A minibinder against Pep a2 from Streptomyces

A lone tryptophan marked the binding site on Pep a2, a Streptomyces protein, where a helix ran beside an exposed strand. All structures here were computed rather than measured, and every effect on binding was a prediction drawn from how a model scored the interface.

Target sequence, possibly a single domain of the protein: MKTAVPCYYHLDVEVSPERVGQVRRILAAHLRLWDLETLVEPVCGGAELLLKAIDEHARDKNTSIELWWNGQHLITAVAENDSELRPDLDLRACLERIAAMSDGWGCCATDTGSKVIWFSQRARAGERVPLVPTAPEPTLREVLQVPREMPVAVLAATTADGGC

Starting binder, 77 residues: NEEASSLIRFKIIFTIPAGASEEAALEVLREIREFLRDVAAKTGRELRLRELRGDLSPGLSPRVREEYESIAREFGQ

Folding the sequences together gives this model.
């Protein structure tokens, strides 16, 4: 079972305890659609941790969730919009759990003030075949299409664990 | 319960790639529809899709395309 790449998913969601379960089901269905069953638990678990932490700590509950699959790496990204939330401080326990279960993670800010928290998983053996030759691992900016108003040096944390 | 307007707008973008099974694609679409219906029911506010875009491969079955268009009609009209 092989599917074409790249694959992308975007969902706007206003976080609440009820929505976390619904988002989990939607993400799981997408991963199955993309033939990534082995990634369902880590991706959905990481997304659940992030959404619950945002629900607990943020006043602005509006978020978006993105999945990016390039044939070798799956990027899960959650954008949160609370101007007072500081992910590296307010969500530290959540980020430590994300770091423990992922192959990479980070956070960055967009030029519109949204903060993006992301984590990655590599494909497991036997779960995929790339349709194109593997390129060098992309930066988070290239995957997430972050606005270019911010200098790449300011976004350098997207290439380093835990740094914004 | 946020101070959203009388109309909730959603953006959903997704990929159904070449080689994807019909059953897996229909499951995704069913979960999206169920999510949207639940949001509309629980907020009591009218829900409208700001953008619904499926990057659908040309080889997908008519059933998948019809289900996609049905969601667009239900929430994007």
């Amino acid at each position: 079972m092989k599917t074409a790449v790249p694959c992308y998913y975007h969902l706007d969601v206003e976080v609440s305890p009820e929505r976390v379960g619904q988002v989990r089901r939607i993400l799981a269905a997408h991963l199955r659609l993309w033939d990534l069953e082995t990634l369902v638990e880590p991706v959905c678990g990481g997304a659940e941790l992030l959404l619950k932490a945002i629900d607990e700590h943020a006043r602005d509950k509006n978020t978006s969730i993105e999945l990016w699959w390039n044939g070798q790496h799956l990027i899960t990204a959650v954008a949160e919009n609370d101007s007072e939330l500081r992910p590296d401080l307010d969500l530290r326990a959540c980020l430590e759990r994300i770091a423990a279960m992922s192959d990479g993670w980070g956070c960055c800010a967009t030029d519109t003030g949204s903060k993006v928290i992301w984590f990655s998983q590599r494909a497991r053996a036997g779960e995929r075949v790339p349709l194109v030759p593997t390129a060098p691992e992309p930066t988070l900016r290239e995957v997430l299409q972050v606005p270019r108003e911010m200098p790449v040096a300011v976004l350098a944390a997207t290439t380093a664990d835990g740094g914004c | 319960n946020e101070e959203a307007s009388s109309l909730i707008r959603f953006k959903i973008i997704f990929t159904i790639p070449a080689g994807a099974s019909e059953e897996a694609a229909l499951e995704v679409l069913r979960e999206i529809r169920e999510f949207l219906r639940d949001v509309a029911a629980k907020t009591g506010r009218e829900l409208r899709l700001r953008e619904l875009r499926g990057d659908l491969s040309p080889g997908l079955s008519p059933r998948v395309r019809e289900e996609y268009e049905s969601i667009a009609r239900e929430f994007g009209q």

In the starting model, that tryptophan, Trp34, hydrogen-bonded to the backbone of binder Thr15. The binder's first strand paired with target Tyr8, His10 and Asp12, while its first helix lay along the target's helical surface from Glu18 to Leu33. All mutations were made in the binder, each on the current lead, which at first was the starting design.

1. F14Y+A20R scored below the starting design. Binder Phe14, on the first strand, had rested against target Tyr9, and loop residue Ala20 against target Leu33. The variant could not be placed reliably. Both mutations brought polar groups to packing contacts, a plausible cost, but their effects could not be separated.

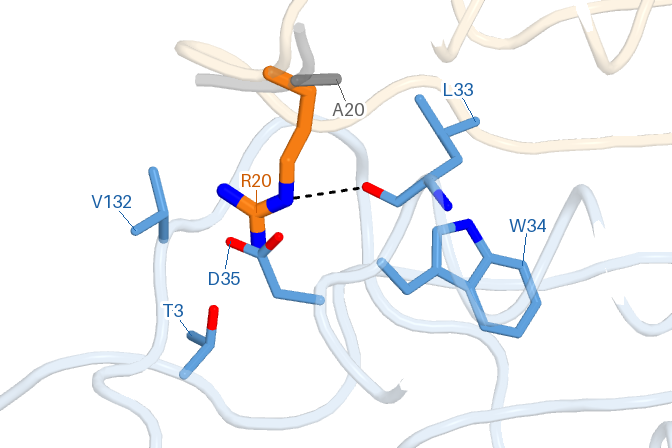
A20R is shown near target Leu33, Trp34 and Asp35, with the old side chain gray, the new one orange and target residues blue. Dashes in these pictures mark polar contacts in a single prediction; the text goes by what most predictions agree on, which may be fewer bonds.

2. T15E was inferior by the score. Besides its backbone bonds, binder Thr15 had touched target Cys7 and hydrogen-bonded through its side chain to the backbone of target Tyr8. No dependable pose emerged with glutamate, which was probably too long to replace a hydroxyl held so close to the strand.

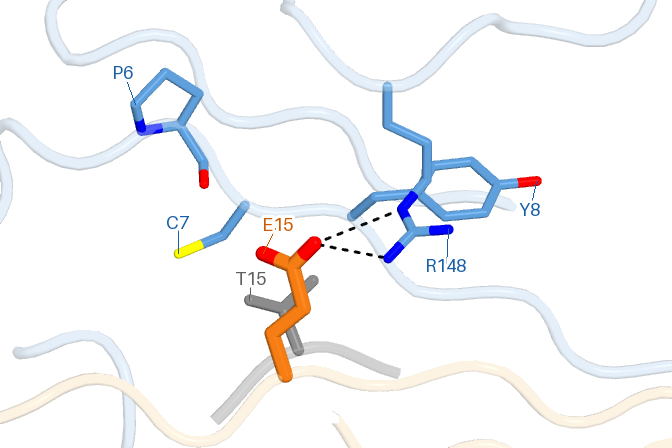
T15E is shown with target Pro6, Cys7, Tyr8 and Arg148.

3. K11E+I32L scored far below the current lead. Binder Lys11 had lain against target His10 and paired through its backbone with target Asp12, whereas helix residue Ile32 only grazed target His30. The new binding geometry was uncertain. A glutamate beside Asp12 may have been repelled, though the leucine could also have disturbed the binder's own packing.

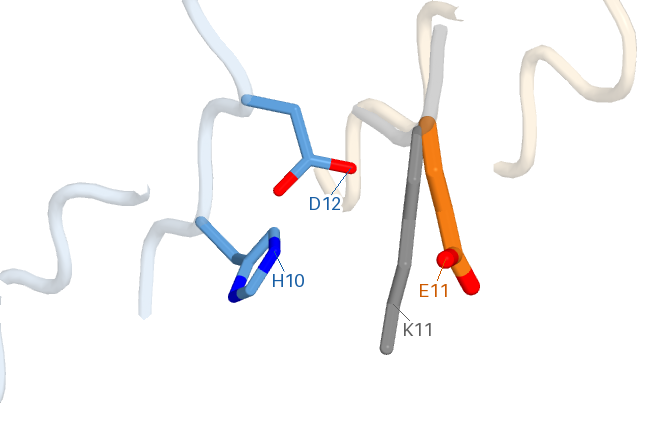
K11E is shown beside target His10 and Asp12.

4. T15F scored below the current lead. Phenylalanine removed the hydroxyl that had bonded to the backbone of target Tyr8, and the model found no convincing arrangement. Together with trial 2, this suggested that the space beside target Cys7 suited a small hydrogen-bonding side chain.

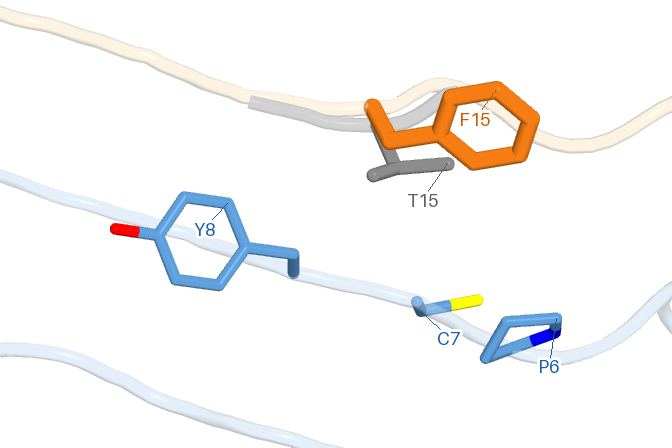
T15F is laid onto the earlier design's pose, beside target Pro6, Cys7 and Tyr8.

5. F10Y scored above the starting design and became the current lead. On the first strand, the new ring leaned on target Asp12 as the old one had. Elsewhere, binder Phe35 exchanged contact with target Arg19 for target Val13. A hydroxyl may have suited the polar surroundings, although no new hydrogen bond appeared at this stage to explain the gain.

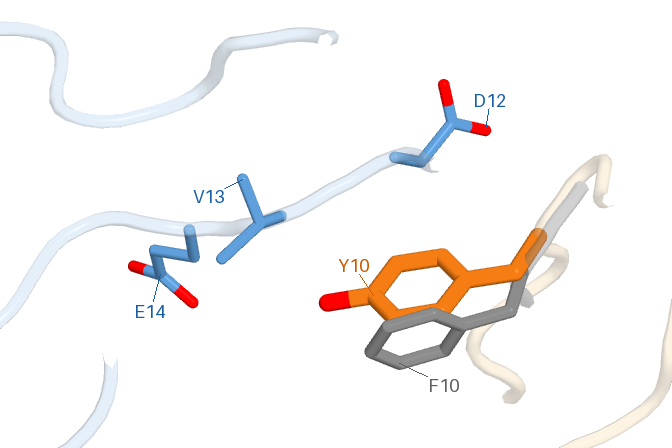
F10Y is shown with target Asp12, Val13 and Glu14.

6. With I13Y, the score fell below that of the current lead. Binder Ile13 had spanned target Tyr8 and His10 in the middle of the paired strand. Tyrosine kept the Tyr8 contact and the backbone bond but lost the packing against His10, while binder Phe35 regained target Arg19. The compact, branched isoleucine apparently fitted the two rings better.

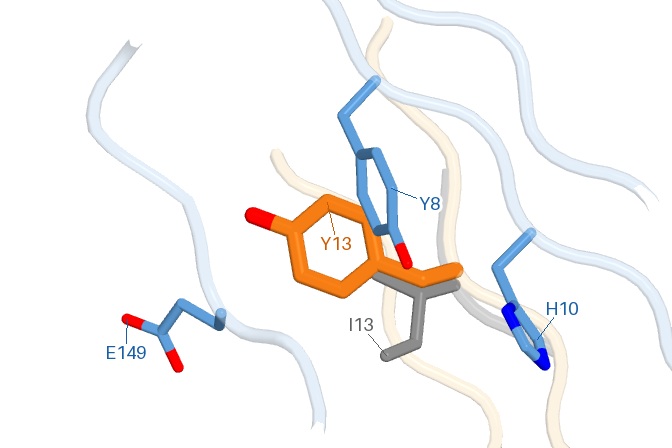
I13Y is shown with target Tyr8, His10 and Glu149.

7. I12G+I13Y was far inferior by the score, and its pose was unresolved. Binder Ile12 had met target Leu11, next to the contacts of Ile13. Since I13Y alone had cost less, the further drop pointed to glycine, which removed a hydrophobic side chain and probably loosened the strand.

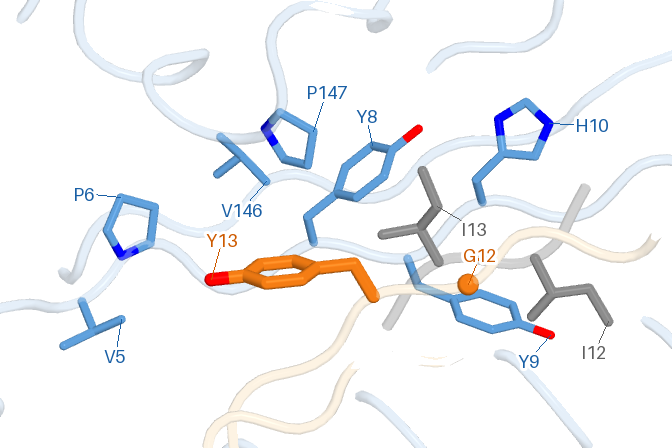
I12G+I13Y is shown with target residues including Tyr8, Tyr9 and His10.

8. I16V scored about level with the current lead and was not kept. At the end of the binder's first strand, valine reached target Leu33 just as isoleucine had, and binder Phe35 again picked up target Arg19. The extra carbon of isoleucine seemed dispensable.

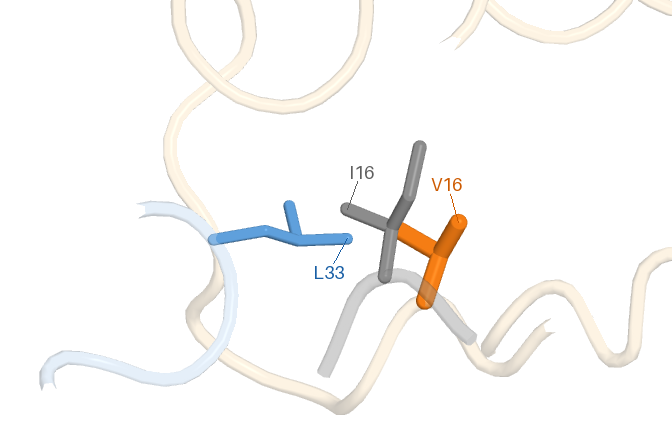
I16V is shown beside target Leu33.

9. R9K+F14M was superior by the score, and both mutations were carried forward. Binder position 9 remained at the fringe of target Asp12, Met14 took over the contact with target Tyr9, and binder Phe35 recovered target Arg19. Flexible methionine may have settled better against the tyrosine ring, but neither strand mutation was tested alone.

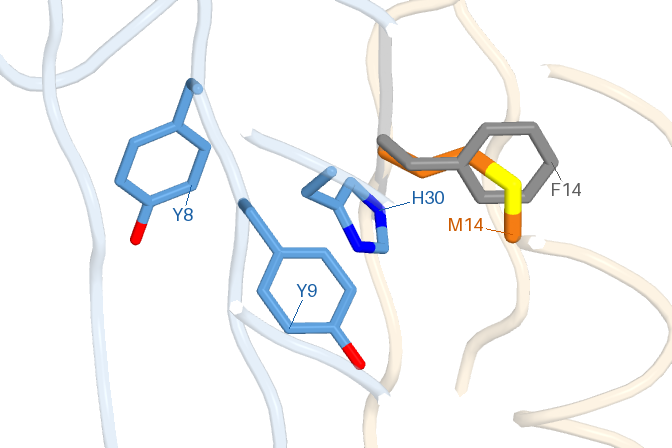
F14M is shown with target Tyr8, Tyr9 and His30.

10. A18R+F35R scored far below the current lead. Binder Ala18, in a loop, had no lasting target contact by then, but helix residue Phe35 had nestled among target Leu11, Val13, Arg19, Gln22 and Ile26. The variant had no reliable placement. A positive charge in that partly hydrophobic pocket, beside Arg19, was the likelier cause, though not an isolated one.

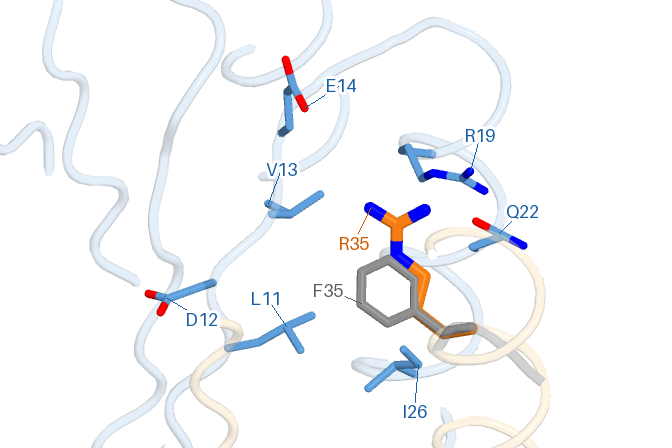
F35R is laid onto the earlier design's pose, among target residues including Leu11, Val13, Arg19, Gln22 and Ile26.

11. E31W+D55W left the score essentially unchanged, so the current lead stayed. On the binder helix, Glu31 had touched target Arg25 and Ile26 and formed a salt bridge with the arginine; tryptophan retained only packing against Arg25. Position 55, on the third strand, went from marginal contact to nothing steady, and binder Pro17 lost target Leu33. The salt bridge appeared replaceable, at least in this pairing.

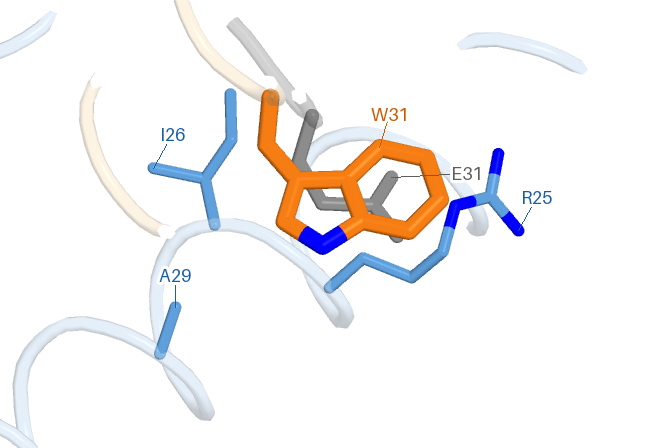
E31W is shown with target Arg25, Ile26 and Ala29.

12. By the score, A25V+V39L was far inferior. On the binder helix, Ala25 had just brushed target Leu33, and Val39 had rested on target Arg19. With both enlarged, the model could not settle on a complex. Crowding at either position was possible, but the contacts did not establish it.

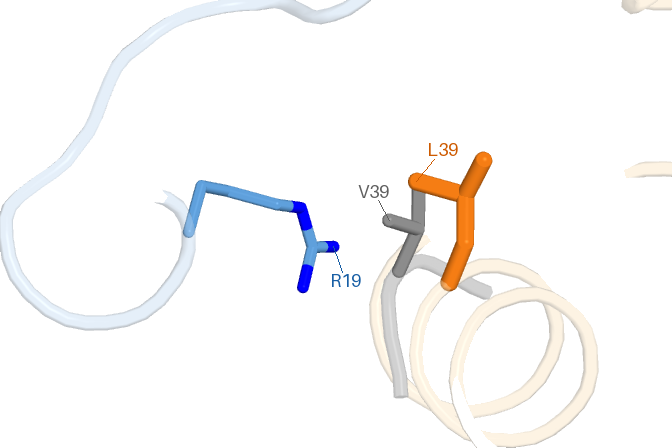
V39L is shown beside target Arg19.

13. D38L scored far below the current lead. Although close to the like charge of target Glu18, binder Asp38 had made a salt bridge with target Arg19 and a hydrogen bond with target Gln22. Leucine's side chain could supply neither, and the pose became uncertain. These polar links probably anchored this end of the helix.

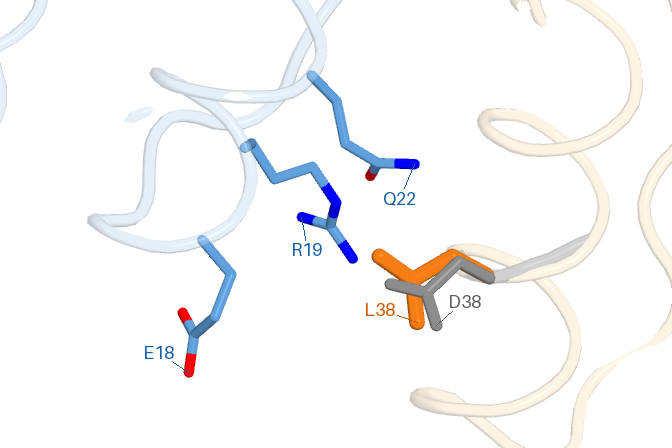
D38L is shown with target Glu18, Arg19 and Gln22.

14. P17M+E31I came out far below the current lead, without a trustworthy pose. Binder Pro17 had sat against target Leu33, Trp34 and Pro130, and Glu31 had paired with target Arg25. Because trial 11 tolerated losing that salt bridge, suspicion fell on removing the loop's rigid proline, though isoleucine might also have fitted the helix poorly.

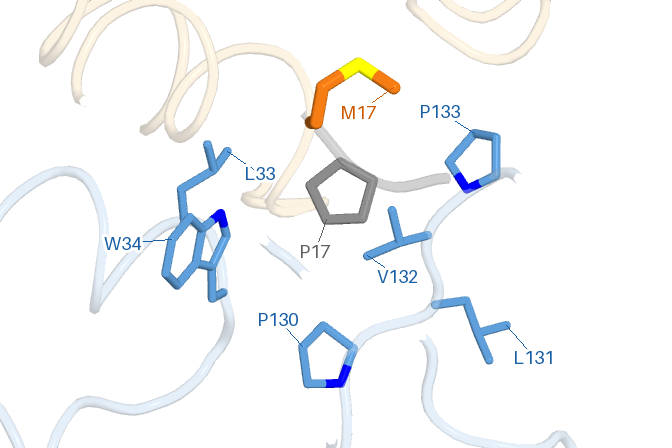
P17M is laid onto the earlier design's pose, near target Leu33, Trp34 and Pro130.

15. K9S+I16M scored above the current lead and replaced it. Binder Ser9, like the lysine, scarcely reached target Asp12, and Met16 preserved the contact with target Leu33. Neighbouring Pro17 gained target Ala4 and let go of Leu33. Unbranched methionine may have allowed the loop to resettle, but the gain could be assigned only to the pair.

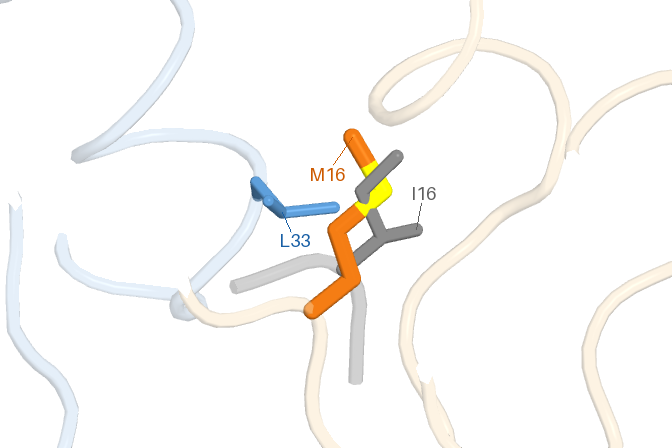
I16M is shown beside target Leu33.

16. I13Y, made on this new lead, was inferior by the score. Tyrosine again held target Tyr8 and the backbone bond while giving up packing against target His10. Binder Lys42 also lost its salt bridge with target Glu18. The preference for isoleucine had outlasted the changes around it.

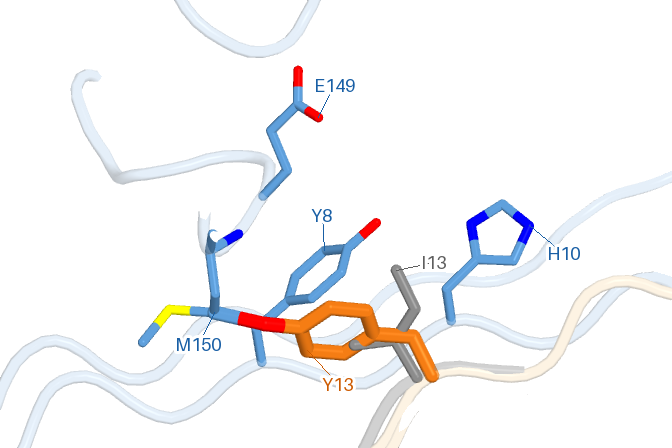
I13Y is shown with target Tyr8, His10, Glu149 and Met150.

17. I13Y+R48P scored below the current lead. Packing against target His10 disappeared once more, and binder Lys42 came near the like charge of target Arg19. Position 48, on the binder's second strand, made no persistent target contact before or after. The tyrosine could have accounted for the decline, leaving the proline's effect unknown.

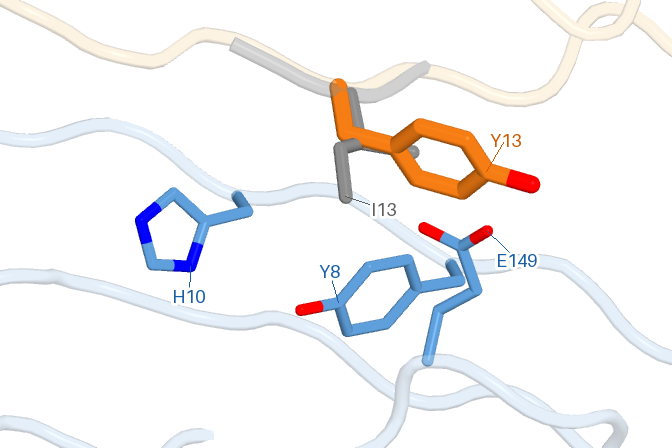
I13Y is shown near target Tyr8, His10 and Glu149.

18. T15S+D38G was far inferior by the score. Binder Ser15 reproduced the threonine's contacts with target Cys7, Tyr8 and Trp34. Gly38, however, lost the bonds to target Arg19 and Gln22 and only skimmed the arginine. This agreed with trial 13 in implicating the loss of Asp38, although serine was never tested alone.

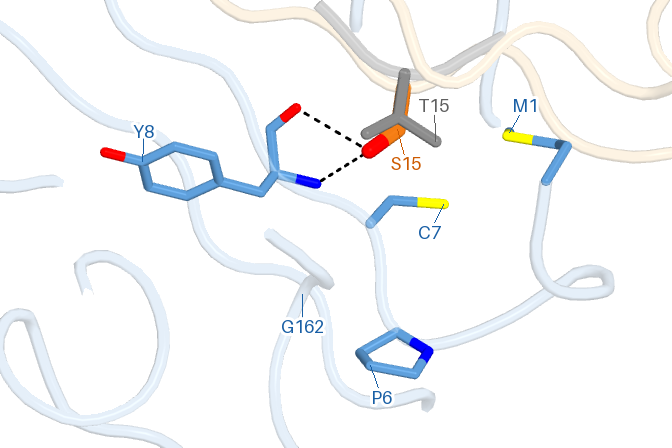
T15S is shown with target residues including Pro6, Cys7 and Tyr8.

The best design overall was the lead from trial 15. It carried R9S+F10Y+F14M+I16M relative to the start, scored far above it, and had a confidently predicted interface.

Final binder: NEEASSLISYKIIMTMPAGASEEAALEVLREIREFLRDVAAKTGRELRLRELRGDLSPGLSPRVREEYESIAREFGQ

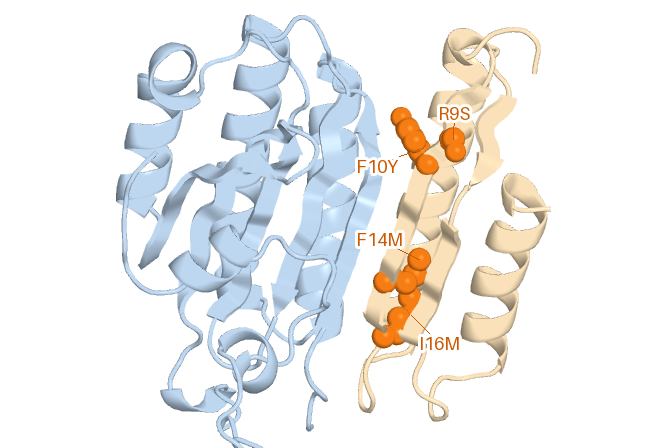
The final complex is shown with the target pale blue, the binder pale orange and the side chains that differ from the start as orange spheres.

The predictions favored a binder strand paired with target Tyr8, His10 and Asp12. Along it, they preferred hydrophobic Ile12 against target Leu11, compact Ile13 across target Tyr8 and His10, and a small hydroxyl-bearing residue at position 15. Tyrosine was favored at binder position 10, and in the final model it also touched target Val13 and hydrogen-bonded to the backbone of target Glu14. Methionines at 14 and 16 suited target Tyr9 and Leu33, though each arrived with a change at position 9. Binder Pro17 followed them, against target Trp34.

On the binder helix, the favored designs kept aromatic Phe35 in the pocket lined by target Leu11, Val13 and Ile26, and acidic Asp38 facing target Arg19 and Gln22. The predictions weighed most directly against tyrosine at 13, glutamate or phenylalanine at 15, leucine at 38 and, alongside I13Y, glycine at 12. Less certainly, because the mutations came in pairs, they discouraged an acid at 11, arginine at 35, glycine at 38, replacing Pro17, and added bulk at 25 and 39.